# A nanobody interface with a DUF2795 domain

The target was a DUF2795 domain-containing protein from the Patescibacteria group.

Target sequence: MDEMNMPKQKAAMVAHMDHVDYPASKQNLVEACNKMSGISDEDKKWFMENLPEGSYDNADDVKTALSM

Starting nanobody, numbered sequentially rather than by an antibody scheme: EVQVVESGGGLVQPGGSLRLSCAASGFSSSSYIYAMAWYRQAPGNQHERVAIINSRGNTNFRDSVKGRFTISRDNAKNTGYLQMNSLKSEDTAVYYCATLIADYDGGPKFRVYWGQGTQVTVSS

A model of the two together, with the target as the first chain:
């Protein structure tokens, strides 16, 4: 089984983090994702499971946290 | 001020080994390392995640390094290690440590800190 089995097709959702007003809580980021068209429930679930609960000062920190 | 410093890179022949270190310092008493990851970037390529270790000690690896690299952390020293064995020419890259730091003063706030990078060159 592939240990680096993280999905890589979340690029549109990850790029959208650049358009959020920072500082942002996880709730703010989830709400921004929910407003995107074309985002599946599976992609939203991935976001919820892979971003730690708390606040973030900029999009690059969010993107890197999601990669971890 | 939080600082992250990589060390341990160098020139090695194919089949050789290197051990990279990622030392984090400058934390406030309300902060801790939530996760550590190693990324690498060769010239002209996007950087890619190589390995991650979370606060529980669970690890994940890129397929191309699985079975050759191991990752560990020493929380008392705020230091992570990437042991790279059976190195190949395609492992040549600048290796970066990323740390996800949680600060609990006033509720959890997460920040990512990157080191400066350490060059790994695998060449005969």
């Amino acid at each position: 089984m592939d240990e680096m089995n993280m999905p890589k097709q979340k690029a549109a959702m990850v790029a959208h983090m650049d358009h959020v007003d920072y500082p942002a809580s996880k709730q703010n980021l989830v709400e921004a994702c929910n407003k995107m068209s074309g985002i599946s429930d599976e992609d939203k679930k991935w976001f919820m499971e892979n971003l730690p609960e708390g606040s973030y000062d900029n999009a690059d920190d969010v993107k890197t946290a999601l990669s971890m | 001020e939080v600082q992250v410093v990589e060390s341990g890179g160098g020139l090695v022949q194919p089949g050789g080994s290197l051990r990279l270190s990622c030392a984090a310092s400058g934390f406030s008493s309300s902060s801790y390392i939530y996760a550590m990851a190693w990324y690498r970037q060769a010239p002209g390529n996007q950087h890619e995640r190589v390995a991650i270790i979370n606060s529980r000690g669970n690890t994940n690896f890129r397929d191309s390094v699985k079975g050759r690299f191991t990752i560990s952390r020493d929380n008392a020293k705020n230091t992570g290690y990437l042991q790279m064995n059976s190195l190949k020419s395609e492992d040549t890259a600048v290796y970066y440590c990323a740390t996800l730091i949680a600060d609990y003063d006033g509720g959890p706030k997460f920040r990512v800190y990157w080191g400066q990078g350490t060059q790994v060159t695998v060449s005969s």

All structures and effects on binding were computed rather than measured, and they may be mistaken.

## The CDR3 loop

The first design combined Leu100Gln and Phe110Asp in the binder's CDR3, and predicted binding deteriorated sharply. Leu100 had rested against target Ala65 and Met68. Phe110 had covered target Pro52, Glu53, Gly54 and Tyr56, with a backbone hydrogen bond to Ser55. The variant could not be placed reliably, probably because polar groups were poor substitutes for hydrophobic packing, although neither replacement could be blamed alone. The starting nanobody remained the incumbent, the best design so far and the parent of the next.

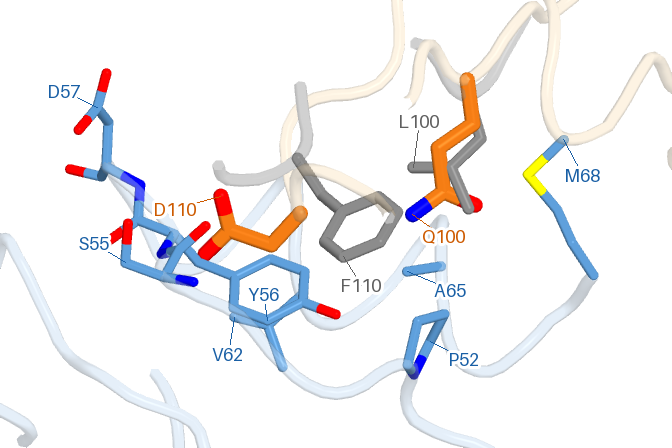
Leu100Gln and Phe110Asp laid onto the earlier pose near target Pro52, Tyr56, Ala65 and Met68, with old side chains gray, new ones orange and target residues blue. In every panel, a dashed line is a polar contact in that particular model; the text goes by what most predictions agree on, which may be fewer bonds.

The Val112Phe variant was predicted to be strongly detrimental and was set aside. In CDR3, Val112 had sat against Asp61 and Thr64 on a target helix, whereas phenylalanine gave no dependable binding arrangement. A broad, rigid ring may have been hard to fit so close to the helix.

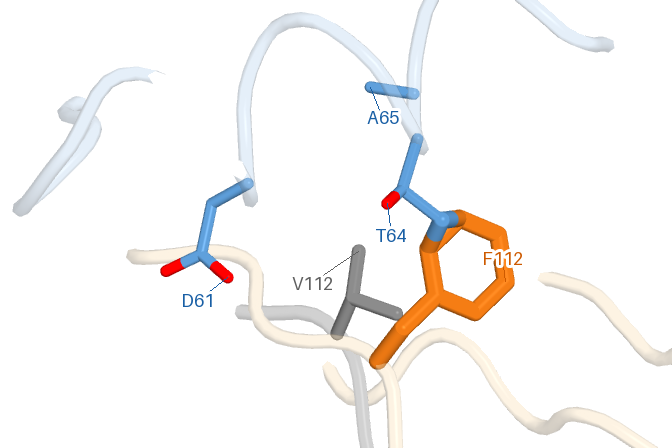
Val112Phe beside target Asp61, Thr64 and Ala65.

With Val112Leu, predicted affinity was maintained. Leucine only grazed target Asp61 and Thr64, and the binder shifted. Its Ile52 and Leu100 left target Met68, and its Arg49 lost a hydrogen bond to the backbone of target Ser67. In exchange, binder Tyr34 reached target Ala65, while Ile52 touched target Thr64 and Arg49 hydrogen-bonded to it. The gains appeared to offset the losses, and the incumbent kept valine.

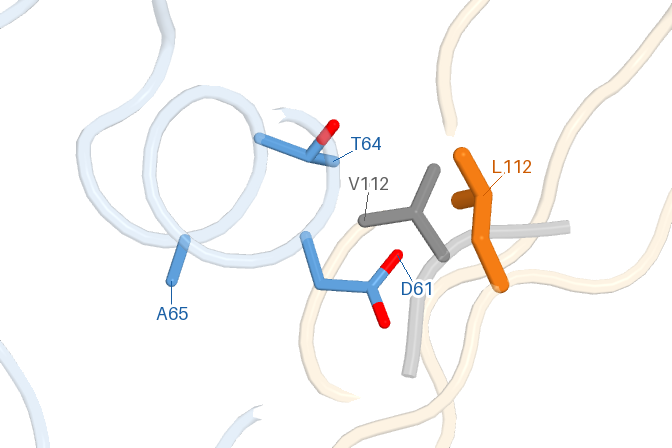
Val112Leu with target Asp61, Thr64 and Ala65.

Against the incumbent, Pro108Gly with Phe110Leu was predicted to bind more weakly. Binder Pro108 had touched target Gly54 and, like Phe110, formed a backbone hydrogen bond with target Ser55. The variant had no trustworthy pose and was dropped. Glycine could have loosened a loop that proline restrained, and leucine lacked a flat aromatic face, but the pair did not separate these possibilities.

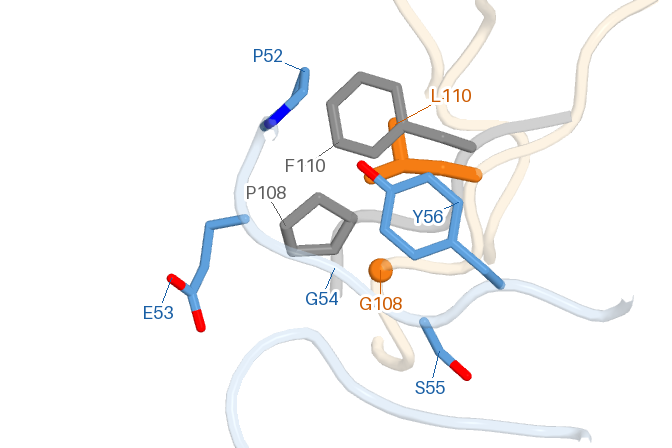
Pro108Gly and Phe110Leu along the target loop from Pro52 to Tyr56.

With Lys109Arg in place in CDR3, the binder plausibly bound better, according to the prediction. Lysine had lain against target Asp57 and formed a salt bridge with it, whereas arginine only brushed target Ser55 and Asp57. Elsewhere, binder Val112 gained a backbone hydrogen bond to target Asp61. The benefit may therefore have come from how the loop settled, since the replaced side chain itself made less contact. This design became the incumbent.

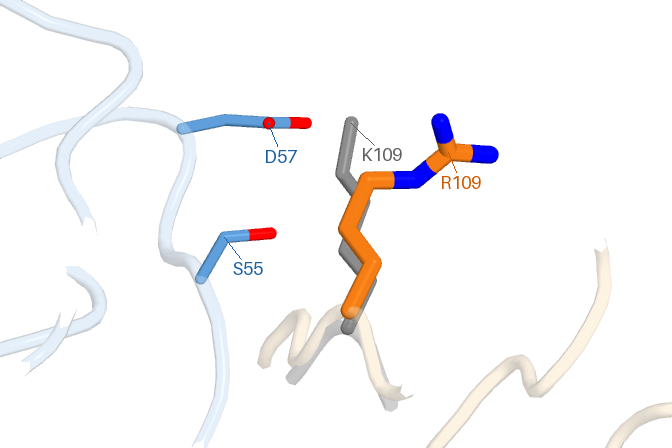
Lys109Arg near target Ser55 and Asp57.

With Leu100Phe and Arg111Trp, the binder was expected to grip the target less well. It adopted a different pose: Phe100 met target Ser67 instead of Ala65 and Met68, and Trp111 lay against target Glu3 and Met4. Binder Arg111 had formed a salt bridge with target Asp57, which a neutral tryptophan could not supply. Either the lost charge or the added bulk could have moved the binder, and neither replacement was kept.

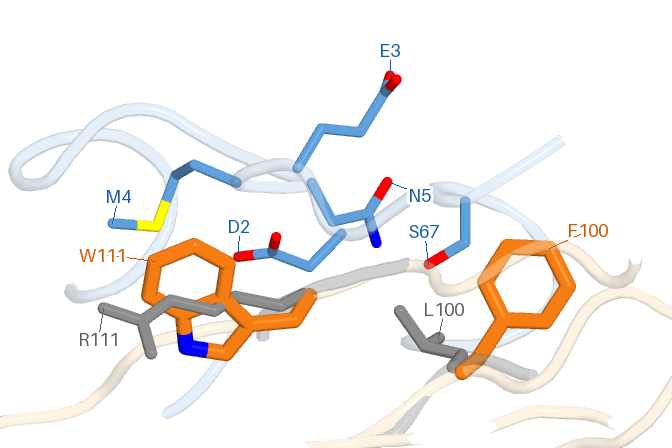
Leu100Phe and Arg111Trp near target Glu3, Met4 and Ser67, with the old binder laid onto the new pose.

Modelled binding after Leu100Val deteriorated greatly, so leucine stayed. No reliable pose emerged to show what became of the contacts with target Ala65 and Met68. Valine is hydrophobic too, but it is shorter and branches closer to the backbone, which suggested that this site depended on reach and shape as well as a nonpolar surface.

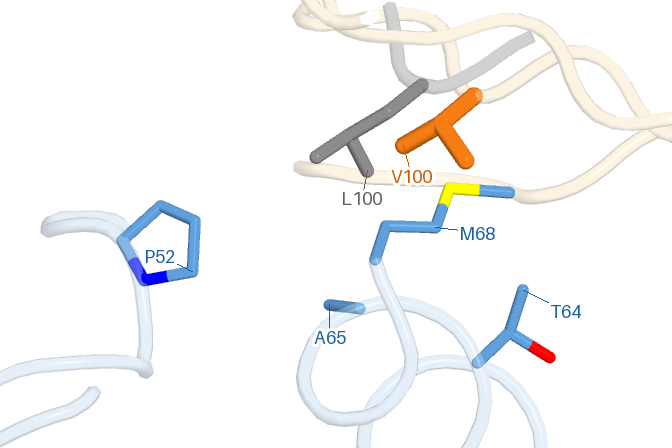
Leu100Val among target Pro52, Thor64, Ala65 and Met68.

The computed verdict on Pro108Gly with Arg111Trp was strongly detrimental. In the incumbent, these CDR3 positions had contacted target Gly54 and Ser55 and supplied the salt bridge to Asp57. The variant could not be positioned with confidence and was discarded. A looser loop deprived of a charged anchor was a reasonable explanation, though neither replacement was ever tested alone.

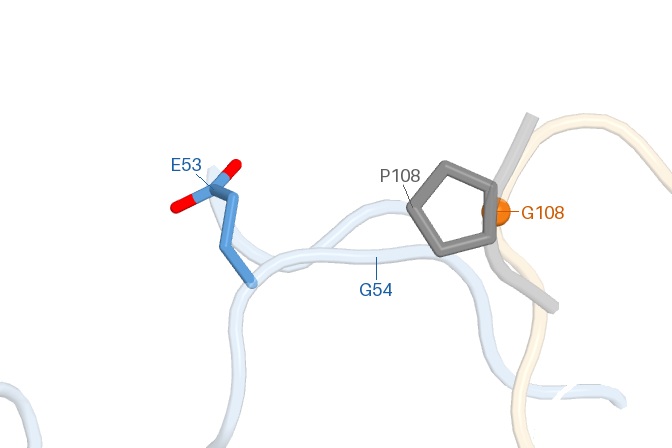
Pro108Gly laid onto the earlier pose beside target Glu53 and Gly54.

## CDR3 and its neighbours in CDR1 and CDR2

Next came Phe61Tyr in CDR2 and Val112Arg in CDR3, and predicted affinity was maintained. Binder Phe61 had made no steady contact, but Tyr61 formed a backbone-to-backbone hydrogen bond with target Asn5. Arg112 lost valine's backbone bond to target Asp61, yet lay along Asp60, Asp61 and Thor64 and formed salt bridges with both aspartates, as suited a flexible, positive side chain.

The pose also shifted. Binder Tyr34 met target Ala65, binder Ile52 met target Thor64, and binder Arg49 moved its hydrogen bond from the target backbone at Ser67 to Met68. Binder Ala37 lost target Met68, and framework Tyr39 lost a hydrogen bond to target Ser67. These losses may have cancelled the gains, and the incumbent stood.

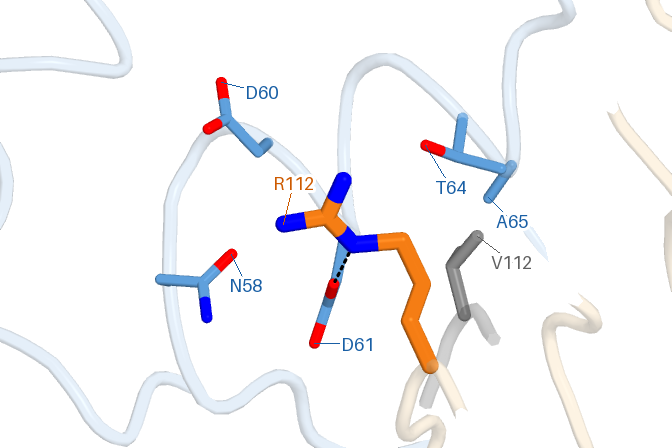
Val112Arg facing target Asp60, Asp61 and Thor64.

Compared with the incumbent, Tyr34Phe with Phe110Arg was predicted to be far weaker. Both original binder rings had leaned on target Pro52, Tyr34 from CDR1 and Phe110 from CDR3, and Phe110 also covered target Gly54 and Tyr56. The variant had no credible pose and was not kept. Exchanging a ring for a charge was chemically more drastic than removing a hydroxyl, but their separate costs were unknown.

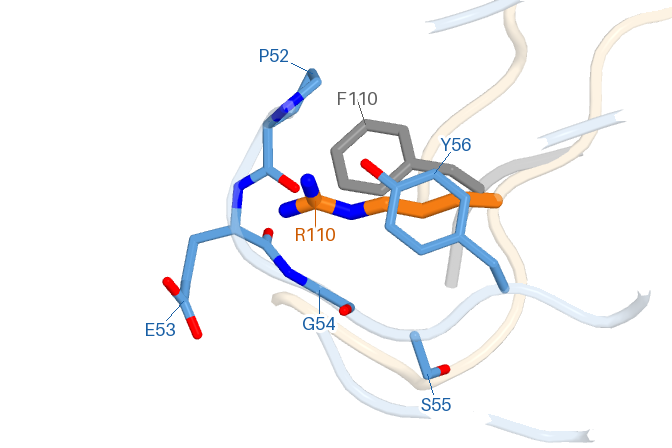
Phe110Arg laid onto the earlier pose along target Pro52 to Tyr56.

With Leu100Arg in place, the prediction was that the binder plausibly bound much worse. Leucine's partners, target Ala65 and Met68, were both nonpolar and offered nothing to balance a positive charge. That mismatch, or arginine's extra length, might explain why no dependable arrangement was found. Leucine was retained.

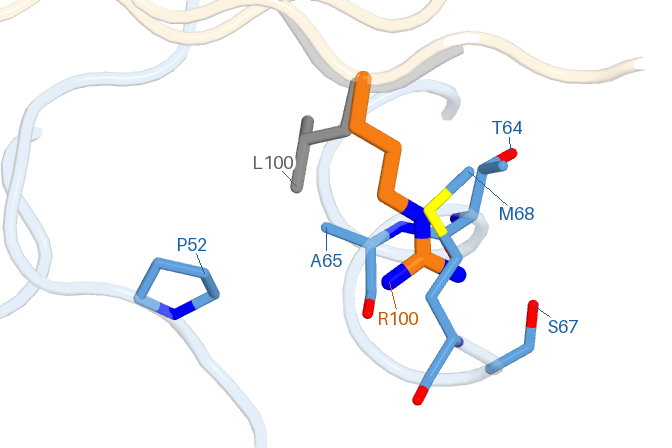
Leu100Arg laid onto the earlier pose near target Thr64, Ala65 and Met68.

With Tyr34Lys, the binder's modelled grip was far poorer. Tyrosine had rested on target Pro52, while the lysine variant could not be placed reliably. Aromatic faces often pair well with proline rings, and a flexible, charged chain probably offered no equivalent surface. The incumbent kept Tyr34.

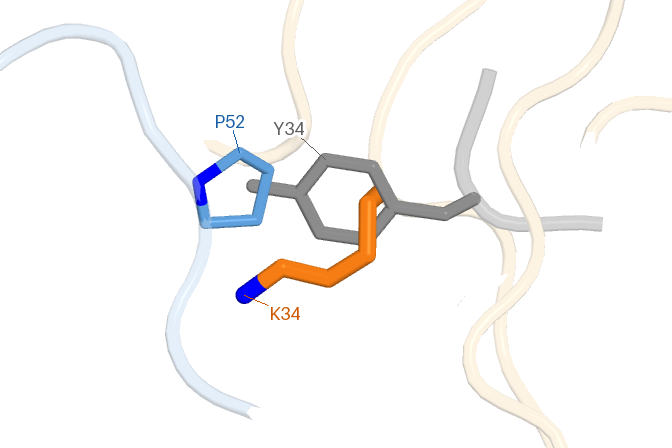
Tyr34Lys beside target Pro52.

Predicted binding after Pro108Ala remained comparable. Alanine gave up proline's contact with target Gly54 but preserved the backbone hydrogen bond with target Ser55. This suggested that backbone placement mattered more here than the proline ring, a reading also compatible with the poorer designs that carried the more flexible glycine. With no clear gain, proline stayed.

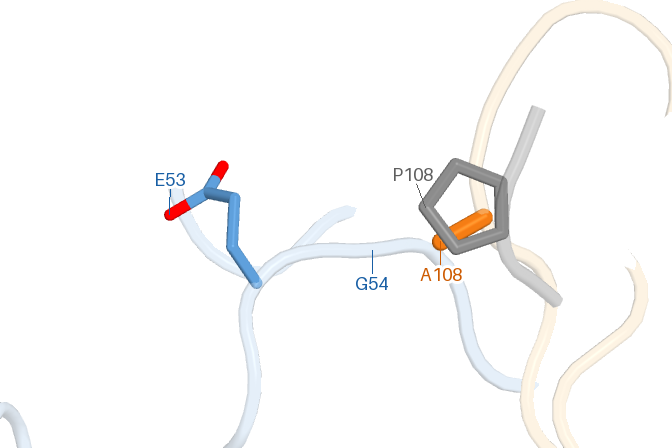
Pro108Ala next to target Glu53 and Gly54.

The variant with Ala35Ile in CDR1 and Asn60Thr in CDR2 was computed to be highly detrimental. Binder Ala35 had only skimmed target Met68, and binder Asn60 had no steady target contact. The variant gave no convincing pose, and those sparse contacts did not explain so large a loss. Crowding by isoleucine or altered loop structure were both possible. Neither replacement went forward.

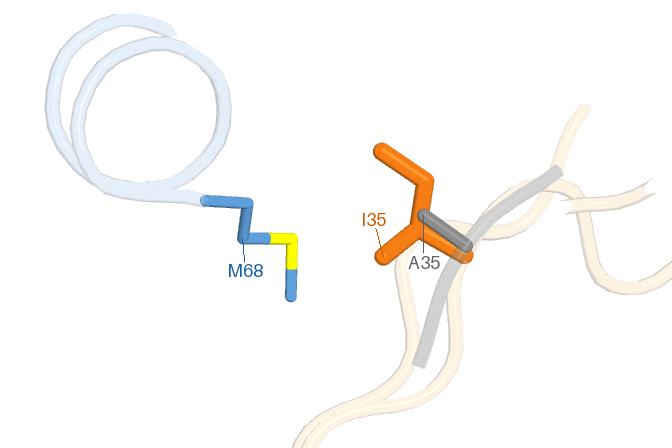
Ala35Ile near target Met68.

Val112Ile followed, and predicted affinity worsened. Isoleucine kept valine's contacts with target Asp61 and Thor64, including the backbone hydrogen bond, and also reached Asp60. However, the binder shifted: its Ala37 and Ile52 left target Met68, and its Tyr39 lost the bond to target Ser67. Ile52 now touched Ser67, and binder Leu100 gained target Asp61 and Thor64. These new contacts apparently compensated less well than those in the leucine and arginine designs, and valine stayed.

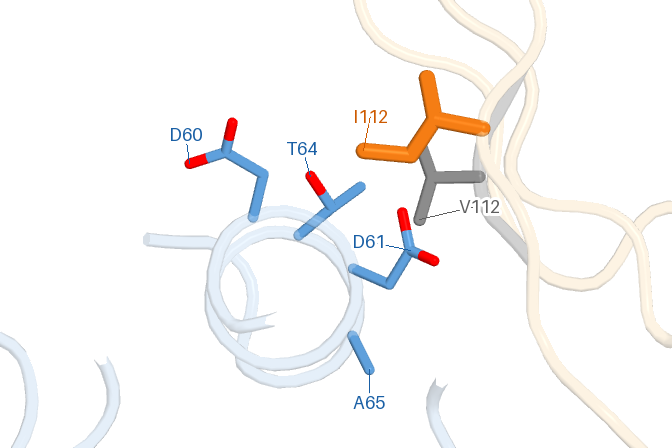
Val112Ile against target Asp60, Asp61, Thor64 and Ala65.

## The CDR1 flank and the surfaces around target Met68 and Pro52

Set against the incumbent, Tyr32Arg in CDR1 was predicted to bind more strongly. Neither tyrosine nor arginine made a steady target contact, and the only contact change was that binder Pro108 left target Gly54, so the contacts did not explain the gain. Longer-range attraction to the acidic target was one untested possibility. This design became the incumbent, carrying Arg32 and Arg109.

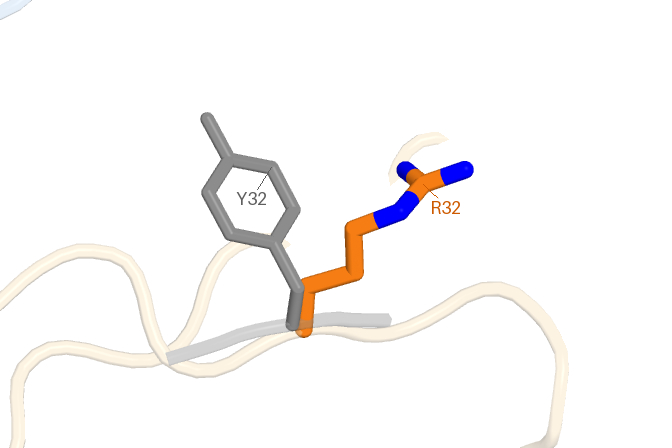
Tyr32Arg, with no target residue close enough to be drawn.

With Ala37Phe in CDR1 and Phe110Leu in CDR3, the binder plausibly bound worse in the modelling. Phe37 kept alanine's contact with target Met68 and added Thor64. Leu110 retained target Pro52, Gly54 and Tyr56 and the backbone bond to Ser55, while binder Pro108 regained target Gly54. No lost contact accounted for the decline. Leucine may have fitted the loop less closely than a ring, or Phe37 may have crowded its site. The pair was dropped.

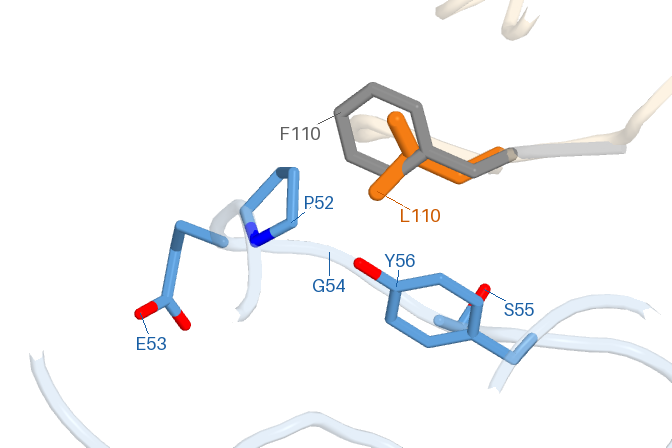
Phe110Leu over target Pro52, Gly54, Ser55 and Tyr56.

With Leu100Tyr, the binder was predicted to hold the target far less well. No reliable pose replaced the one in which leucine had met target Ala65 and Met68. A large ring ending in a hydroxyl probably matched neither the shape nor the polarity of that patch, and the incumbent was unchanged.

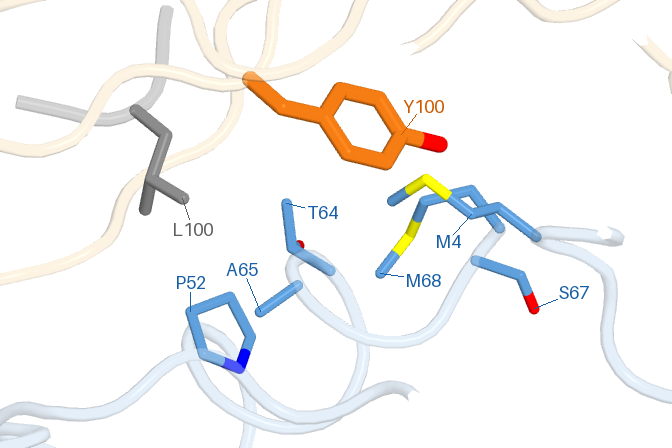
Leu100Tyr among target Pro52, Thor64, Ala65, Ser67 and Met68.

Predicted binding after Ile52Ser in CDR2 and Phe110Tyr in CDR3 improved. Binder Ser52, though smaller and more polar than isoleucine, still touched target Met68. Tyr110 preserved the contacts with target Pro52, Gly54 and Tyr56 and the backbone bond with Ser55, and it also lay against Glu53 and hydrogen-bonded to that residue's backbone. Binder Pro108 regained target Gly54. Keeping the ring while adding a hydroxyl seemed well suited to a loop with accessible backbone groups, although serine's share of the gain could not be separated. Both replacements entered the incumbent.

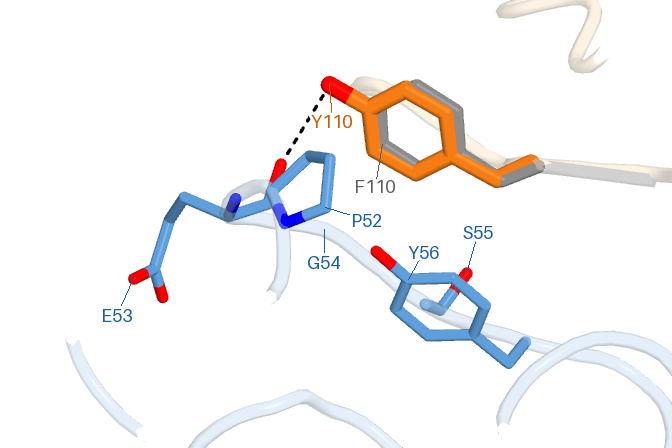
Phe110Tyr with target Pro52, Glu53, Gly54, Ser55 and Tyr56.

## The whole interface

The best design of the series carried Tyr32Arg, Ile52Ser, Lys109Arg and Phe110Tyr. It was predicted to bind far better than the starting nanobody, and its interface was modelled with confidence.

Final sequence: EVQVVESGGGLVQPGGSLRLSCAASGFSSSSRIYAMAWYRQAPGNQHERVASINSRGNTNFRDSVKGRFTISRDNAKNTGYLQMNSLKSEDTAVYYCATLIADYDGGPRYRVYWGQGTQVTVSS

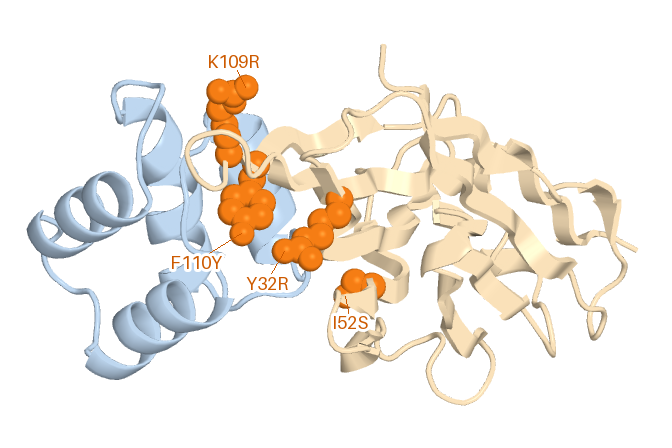
The whole final complex, with the target pale blue, the binder pale orange and the side chains that differ from the start as orange spheres.

Along the target loop from Pro52 to Asp57, the predictions favored aromatic packing combined with backbone hydrogen bonds. Binder Tyr34 and Tyr110 shared target Pro52, binder positions 108 and 110 paired with the backbone of target Ser55, and binder Arg111 supplied a positive partner for target Asp57. Either proline or alanine served at binder position 108. Arginine was preferred at 32 and 109, although direct contacts explained neither preference.

Toward the target's C terminus, the predictions favored leucine at binder position 100, against target Ala65 and Met68, and a compact valine at 112, against target Asp61 and Thor64. Leucine at 112 was tolerated without gain, as was arginine alongside Phe61Tyr. Small side chains at binder positions 37 and 52 met target Met68, while framework Tyr39 and Arg49 hydrogen-bonded to target Ser67.

The clearest things to avoid in the binder, by these predictions, were a shorter, charged or aromatic side chain at 100, lysine at 34, and phenylalanine or isoleucine at 112. Nonaromatic residues at 110, glycine at 108, tryptophan at 111 and added bulk at 35 or 37 also appeared only in poorer designs, but always with a second replacement, so the case against each was less direct.